The target was a phage protein, and its site was a largely helical surface mixing hydrophobic and charged side chains. The binder was a nanobody, numbered sequentially along its chain. All structures and binding effects were predicted by computer, not measured.

Target sequence: MHQINMPMPDHYFPDDAKWIQEQLTKLSPSMRQKALVKYSEVYQTEWEREQVPYRKDNKARHEANVRLREFIKRYQRAMQGYTAKPLSI

Starting nanobody: QVQLVESGGGSVQAGGSLRLSCAASGRTFDIDMMAWFRQAPGKERENVAVIFDDDGSTYYAESVKGRFTISRDNAKNTVYLQMNSLKPEDTAVYYCAAFELGDTFLGFFEDDQYWGQGTQVTVSS

The predicted pose of the binder on its target:
């Protein structure tokens, strides 16, 4: 079982702690702070938005984790100089 | 949208110095980091230096540590690359880049990077 060695978001699903920590260590300290704040905001917003009580945690963790994963991907691509993603709709 | 204009490139003898500038204009409030990249003929583009907006921390490629310094003038929305002790292997087109990463948390996955047109740096023996 992994120990949590760094600041975590104010709101997150505890079972995701290891994965979240692994993602956060890939960021500079500056970007890590931004990710912590934004992750918590998405989690709480989506948790409150879901009306079915037993679905709240899964909705919130899904939305927050998807956005953290994409943030990490874009950060890594920026550090490597890859071109922009395809046009969005 | 953000426009980036590089300047300061040119030719110099080995051991010399150059200072590149990158002026950013447009909607710059959401830029999270700015960077210099370079591409030599026949090689892949590589990261040279990065400066992060929030705390001003920096990153340097190992090949330029101690010789190059990235800095920012917030009043002018301008990022600089001071290049000292230049070597022929530093010859390349140098590009300024800016990255908006925060929109990902809003659920938007649009273009998040802006690039200048590049400025040539040539270092002769």
């Amino acid at each position: 079982m992994h120990q949590i060695n760094m600041p975590m978001p104010d709101h997150y699903f505890p079972d995701d702690a290891k994965w979240i920590q692994e993602q956060l260590t890939k960021l500079s300290p500056s970007m890590r702070q931004k990710a912590l704040v934004k992750y918590s905001e998405v989690y709480q917003t989506e948790w409150e938005r879901e009306q079915v009580p037993y679905r709240k945690d899964n909705k919130a963790r899904h939305e927050a984790n998807v956005r953290l994963r994409e943030f990490i991907k874009r950060y890594q691509r920026a550090m490597q100089g890859y071109t922009a993603k395809p046009l969005s709709i | 949208q953000v426009q980036l204009v590089e300047s300061g490139g040119g030719s110099v003898q080995a051991g010399g110095s150059l200072r590149l500038s990158c002026a950013a204009s447009g909607r710059t409030f959401d830029i999270d980091m700015m960077a210099w990249f370079r591409q030599a003929p026949g090689k892949e583009r590589e990261n040279v230096a990065v400066i992060f907006d929030d705390d001003g921390s920096t990153y340097y490629a190992e090949s330029v540590k101690g010789r190059f310094t990235i800095s920012r003038d917030n009043a002018k929305n301008t990022v600089y690359l001071q290049m000292n002790s230049l070597k022929p292997e530093d010859t390349a087109v140098y590009y300024c880049a800016a990255f908006e990463l925060g929109d990902t948390f809003l659920g938007f996955f649009e273009d998040d990077q802006y690039w200048g047109q590049g400025t040539q740096v040539t270092v002769s023996s």

The first round put isoleucine in place of Phe105 and arginine in place of Gln113, both in the binder's CDR3. The phenylalanine had nestled among target residues including Lys38, Tyr39, Leu68 and Phe71, while the glutamine hydrogen-bonded to the target's Tyr82 backbone. The variant's predicted affinity sank below that of the starting design. It could not be placed reliably, and neither swap could be blamed alone.

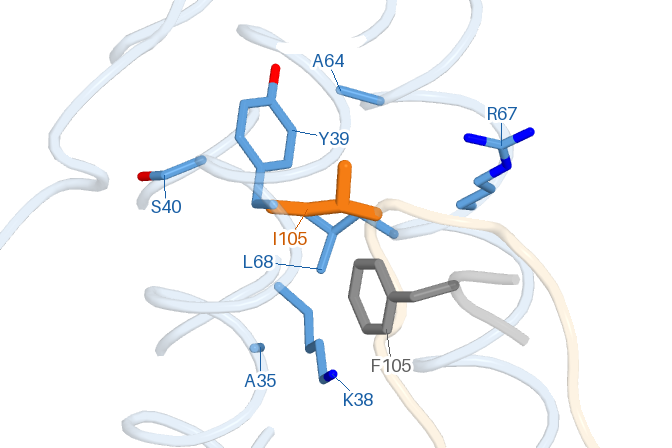
Isoleucine in place of Phe105, overlaid on the earlier pose near Lys38, Tyr39 and Leu68, with the old side chain gray, the new one orange and target residues blue. Here and below, any dashes link polar atoms that lie close in one sampled model; the text counts only contacts that most of the models share.

Round two tried alanine in place of CDR3's Thr104, which lay against the target's Glu70 and Phe71. The computed verdict was strongly beneficial, and the swap was kept. Alanine held both contacts and added the target's Arg74, whose backbone hydrogen bonding with the binder shifted from Phe109 and Glu110 to Phe108. A smaller side chain probably let the loop settle more snugly.

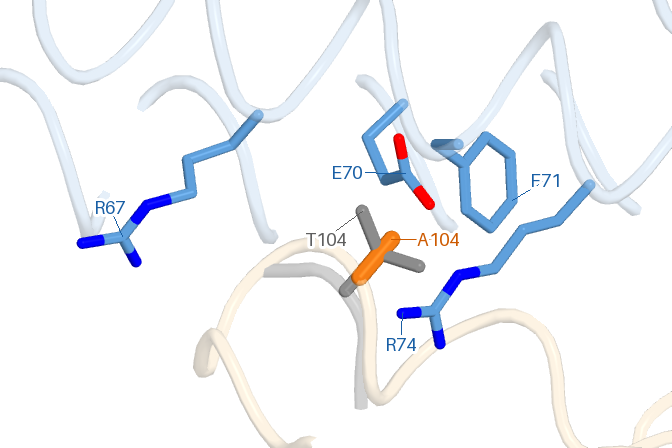
Alanine in place of Thr104, beside Glu70, Phe71 and Arg74.

Next came proline in place of Leu101, a CDR3 residue resting on the target's Phe71, Arg74 and Tyr75. Relative to the best design so far, predicted binding deteriorated sharply. No dependable pose emerged. Proline may have both removed hydrophobic packing and constrained the loop's backbone.

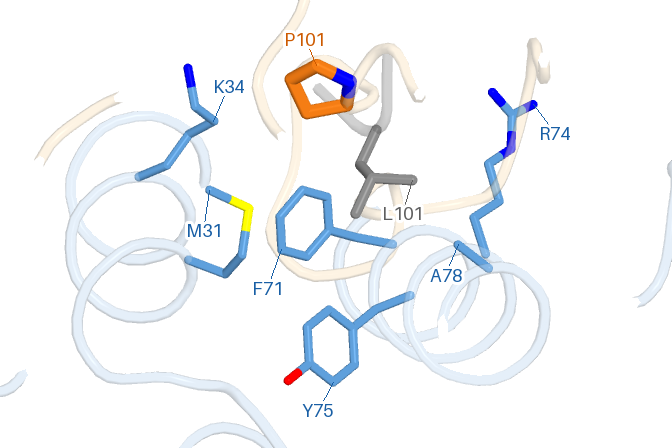
Proline in place of Leu101, overlaid on the earlier pose near Phe71, Arg74 and Tyr75.

Round four put glutamate in place of the binder's Ala104, which touched the target's Glu70, Phe71 and Arg74. In predicted binding, the best design so far held a wide advantage. The variant's placement was uncertain, but a long acidic side chain plausibly crowded this spot and repelled Glu70.

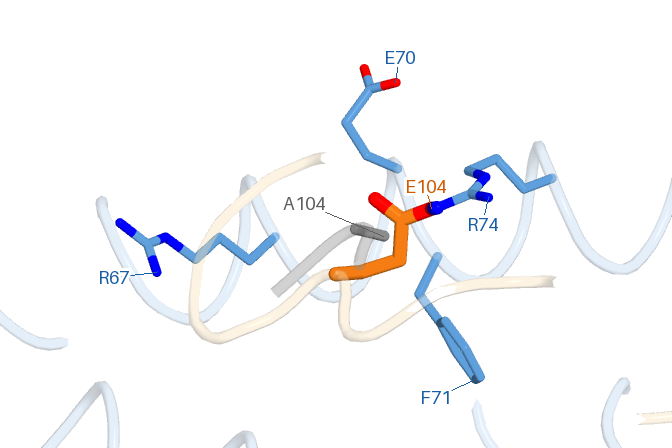
Glutamate in place of Ala104, with Glu70, Phe71 and Arg74.

In CDR2, serine went in place of Asp54, which only grazed the target's Ser30. Grafting it onto the best design so far left the modelled grip about the same, and it was not kept. The serine and the neighbouring Asp55 both hydrogen-bonded to Ser30, but such bonds may merely replace those to water.

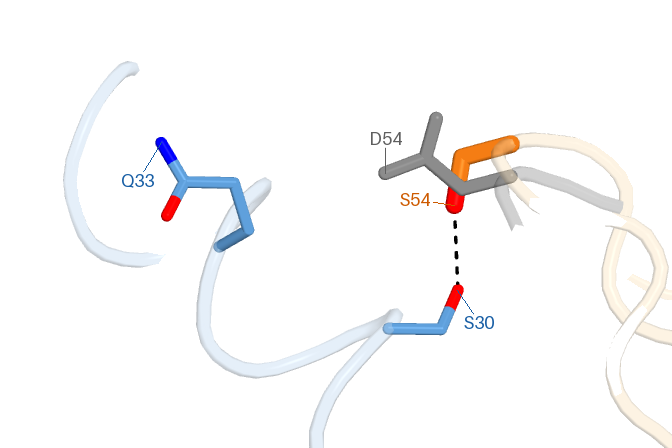
Serine in place of Asp54, near Ser30 and Gln33.

Round six tested aspartate in place of CDR1's Met33, which leaned on the target's Tyr75, Ala78 and Met79. Predicted affinity fell far below that of the best design so far. The variant found no convincing pose, probably because burying a charge against a hydrophobic patch is costly.

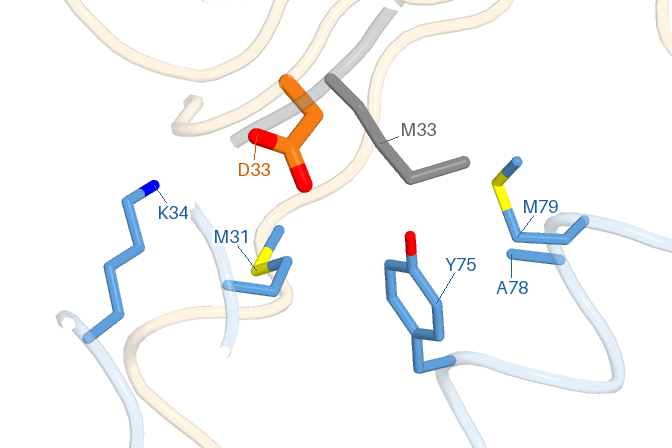
Aspartate in place of Met33, facing Tyr75, Ala78 and Met79.

Asparagine in place of Gly102 followed, at a CDR3 position that brushed the target's Lys34 and Phe71. The swap was predicted to be detrimental. Asparagine made no firmer contact, and although new contacts formed elsewhere, the binder's Asp32 lost its packing against the target's Met31 and Lys34. The added bulk may have nudged neighbouring loops.

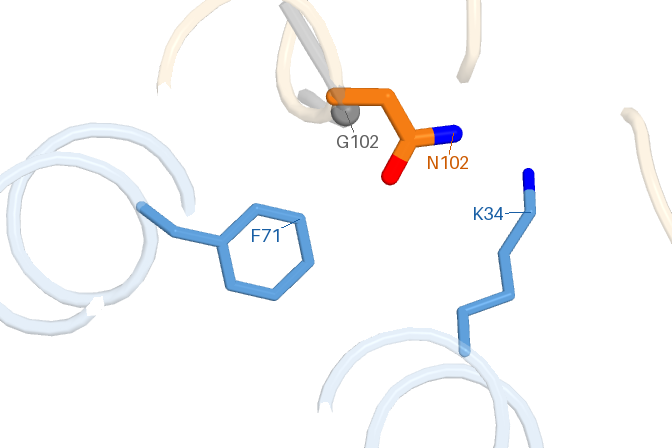
Asparagine in place of Gly102, near Lys34 and Phe71.

Round eight put serine in place of CDR3's Asp103, which scarcely reached the target's Arg74. Computed binding improved, and serine joined Ala104 in the best design so far. It hydrogen-bonded to Arg74, while the binder's Leu101 gained contact with the target's Met31. A well-placed hydroxyl apparently served better than a charge that had formed no salt bridge.

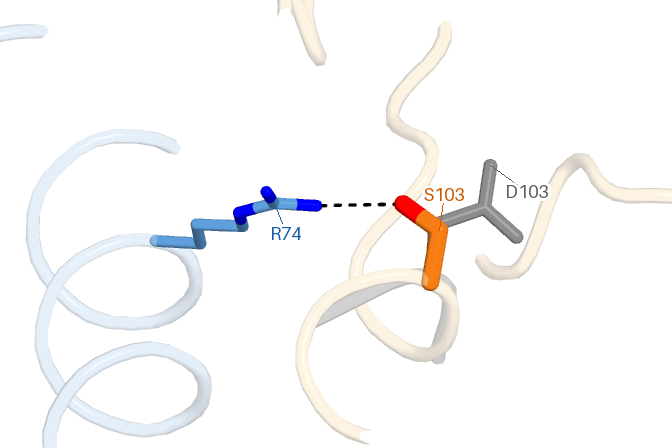
Serine in place of Asp103, beside Arg74.

Then came phenylalanine in place of the binder's Leu101, now lying against the target's Met31, Phe71, Arg74 and Tyr75. The predicted advantage went to the best design so far. The ring kept those contacts and reached the target's Ala78, but the binder's Met33 lost that same residue, and framework contacts with the target's Met79 and Gly81 gave way. The larger side chain seemed to displace its neighbours.

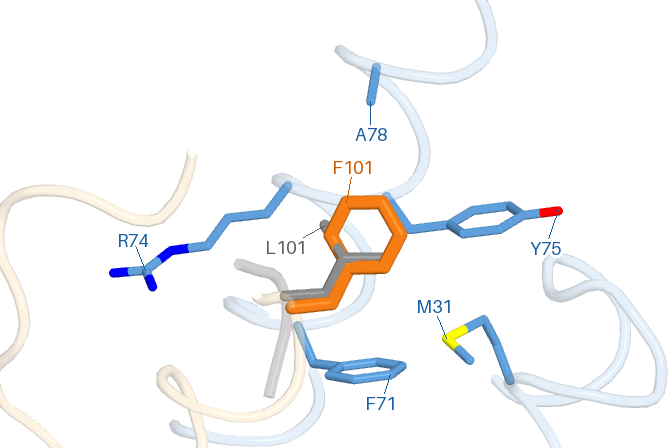
Phenylalanine in place of Leu101, among Met31, Phe71, Tyr75 and Ala78.

Round ten paired valine in place of CDR1's Asp32 with glycine in place of CDR3's Ala104. The aspartate had touched the target's Met31 and salt-bridged to Lys34, and the alanine had met Glu70, Phe71 and Arg74. Together the swaps greatly loosened the predicted grip. No trustworthy pose remained, and the lost charge, the lost methyl group or both could have been responsible.

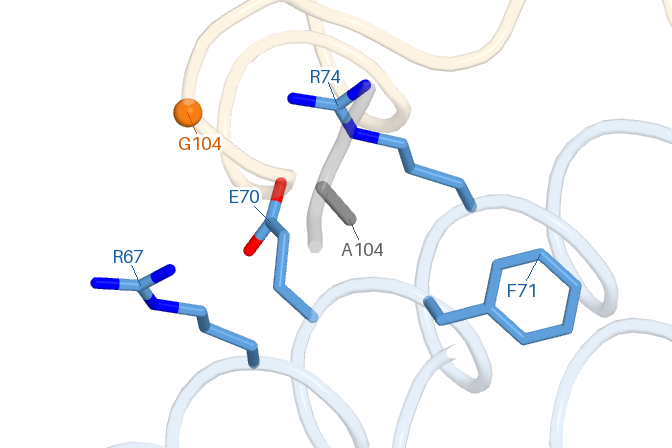
Glycine in place of Ala104, overlaid on the earlier pose near Glu70, Phe71 and Arg74.

Round eleven introduced aspartate in place of Gly107, a CDR3 residue in faint contact with the target's Arg67. Expected affinity dropped below that of the best design so far. The aspartate formed a salt bridge with Arg67 but also came close to the target's Glu46, and the binder's Phe108 lost its backbone bond to Arg74. Repulsion and a disturbed loop likely outweighed the new pairing.

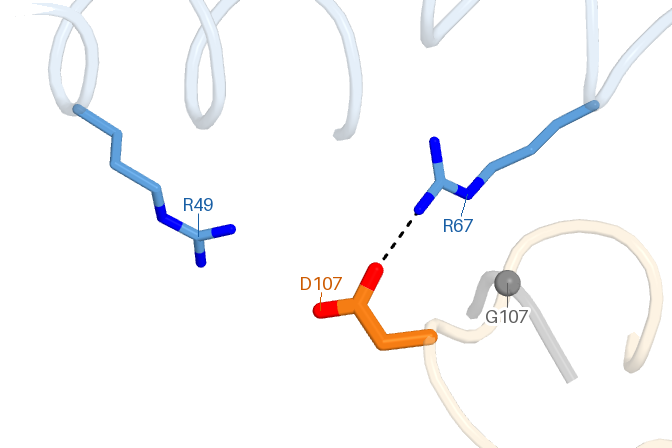
Aspartate in place of Gly107, near Arg49 and Arg67.

Round twelve combined asparagine in place of CDR2's Asp55, then hydrogen-bonded to the target's Ser30, with isoleucine in place of CDR3's Leu101, which lay against Met31, Phe71, Arg74 and Tyr75. The computed verdict was inconsequential, and neither was kept. Asparagine made no lasting contact, while isoleucine preserved leucine's partners and the binder's Asp53 gained a salt bridge to the target's Lys34. Gains and losses may have cancelled.

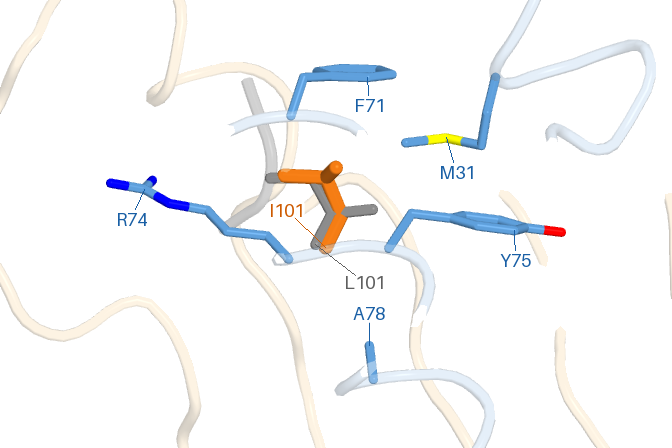
Isoleucine in place of Leu101, among Met31, Phe71, Arg74 and Tyr75.

Valine then went in place of CDR3's Phe99, which rested on the target's Ala78. Relative to the best design so far, modelled binding deteriorated. Valine still touched Ala78, and contacts elsewhere were both gained and lost, offering no clear explanation. The ring may have helped support the loop.

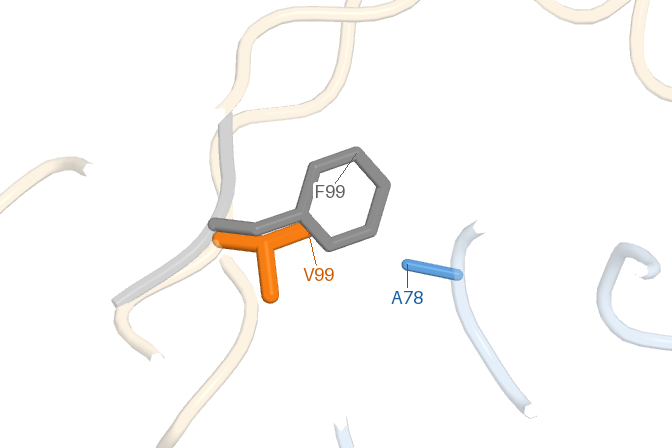
Valine in place of Phe99, beside Ala78.

Round fourteen brought glutamate in place of CDR2's Phe52 and serine in place of CDR3's Gly102. The phenylalanine had covered the target's Ser28, Ser30, Met31 and Tyr75, while the glycine skimmed Phe71. The predicted advantage went to the variant, and both swaps were carried forward. Glutamate hydrogen-bonded to Ser28 and still touched Met31, the serine made only light contact, and the binder's Met33 picked up Tyr75. A polar group may have suited this serine-lined spot, though neither swap was tested alone.

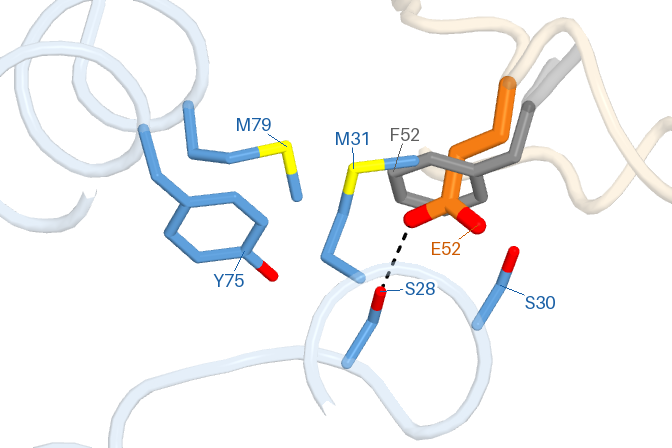
Glutamate in place of Phe52, near Ser28, Ser30, Met31 and Tyr75.

Round fifteen tried leucine in place of the binder's Phe105, which filled a pocket lined by the target's Ala35, Lys38, Tyr39, Val42, Arg67, Leu68 and Phe71. Grafting it onto the best design so far loosened the predicted grip. Leucine kept a backbone hydrogen bond to Arg67 but packed only against Lys38 and Phe71, suggesting that it left the pocket underfilled.

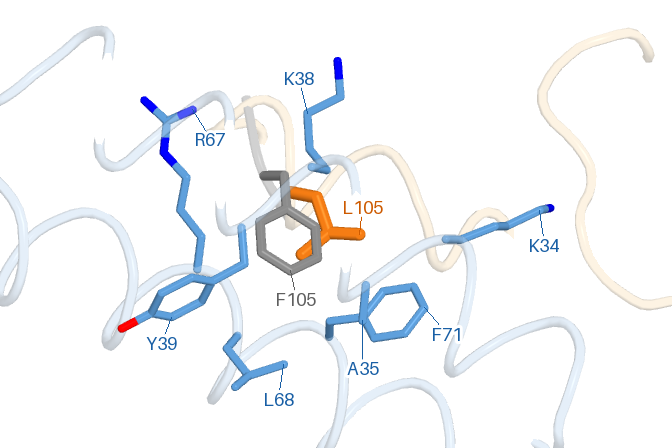
Leucine in place of Phe105, among Lys38, Tyr39, Leu68 and Phe71.

Round sixteen joined tryptophan in place of the binder's Met33, which touched the target's Tyr75, Ala78 and Met79, with aspartate in place of the pocket-filling Phe105. Predicted affinity sank far below that of the best design so far. The variant could not be positioned with confidence. Tryptophan may have been too bulky and aspartate too polar, but their effects were inseparable.

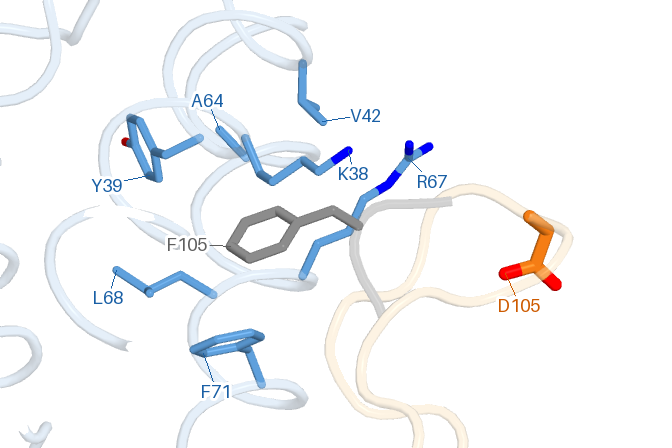
Aspartate in place of Phe105, overlaid on the earlier pose near Tyr39, Leu68 and Phe71.

Round seventeen put methionine in place of Phe105, in the same pocket, and tyrosine in place of CDR3's Phe109, which lay along the target's Val66, Arg67 and Glu70. The pair was computed to be detrimental. Methionine reached much of the pocket but missed Ala35 and Val42, and tyrosine retained only Glu70. Thinner packing at either position could have explained the result.

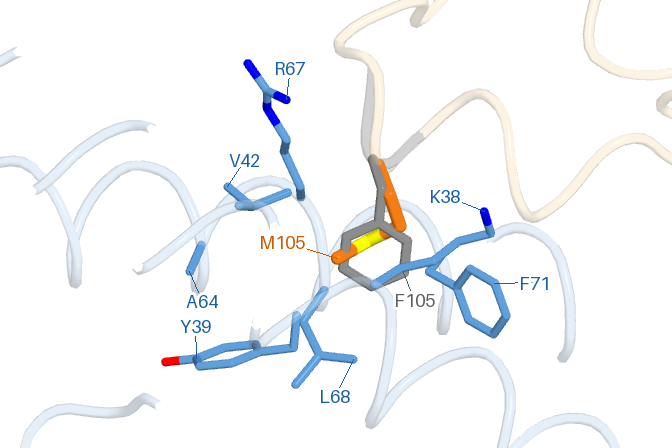
Methionine in place of Phe105, among Lys38, Tyr39, Leu68 and Phe71.

The best design overall came from round fourteen and carried Glu52, Ser102, Ser103 and Ala104. It was predicted to bind far better than the starting nanobody, with a confidently modelled interface.

Final nanobody: QVQLVESGGGSVQAGGSLRLSCAASGRTFDIDMMAWFRQAPGKERENVAVIEDDDGSTYYAESVKGRFTISRDNAKNTVYLQMNSLKPEDTAVYYCAAFELSSAFLGFFEDDQYWGQGTQVTVSS

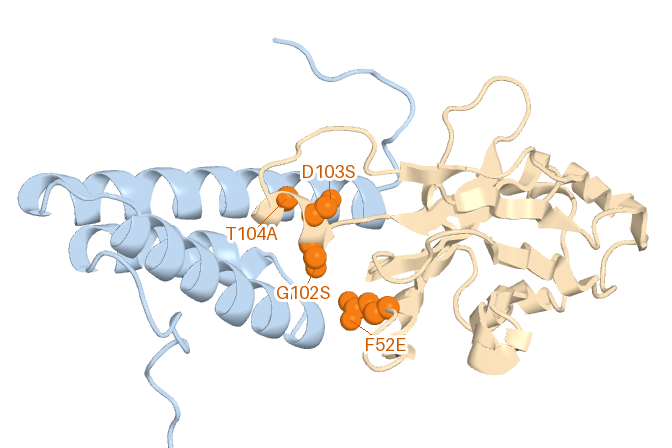
The whole final complex, with the target pale blue, the binder pale orange and the side chains that differ from the start as orange spheres.

For this target, the predictions favored an interface carried mainly by CDR3: phenylalanine at binder position 105 to fill the pocket, a leucine-sized aliphatic side chain at 101, and the ring retained at 99. They preferred small residues between the anchors, with alanine at 104 and serine at 103 to hydrogen-bond to the target's Arg74. Outside CDR3, they favored methionine at 33 against the target's Tyr75, Ala78 and Met79, and, as a pair, glutamate at 52 with CDR3's serine at 102. The best design also retained the salt bridges from its Asp32 to the target's Lys34 and from its Asp112 to Arg74.

The predictions argued against acidic side chains at binder positions 33, 104 and 107, proline or phenylalanine at 101, asparagine at 102, and shrinking the ring at 105. A new hydrogen bond or salt bridge did not by itself ensure better predicted binding, so each had to be weighed against the contacts lost around it.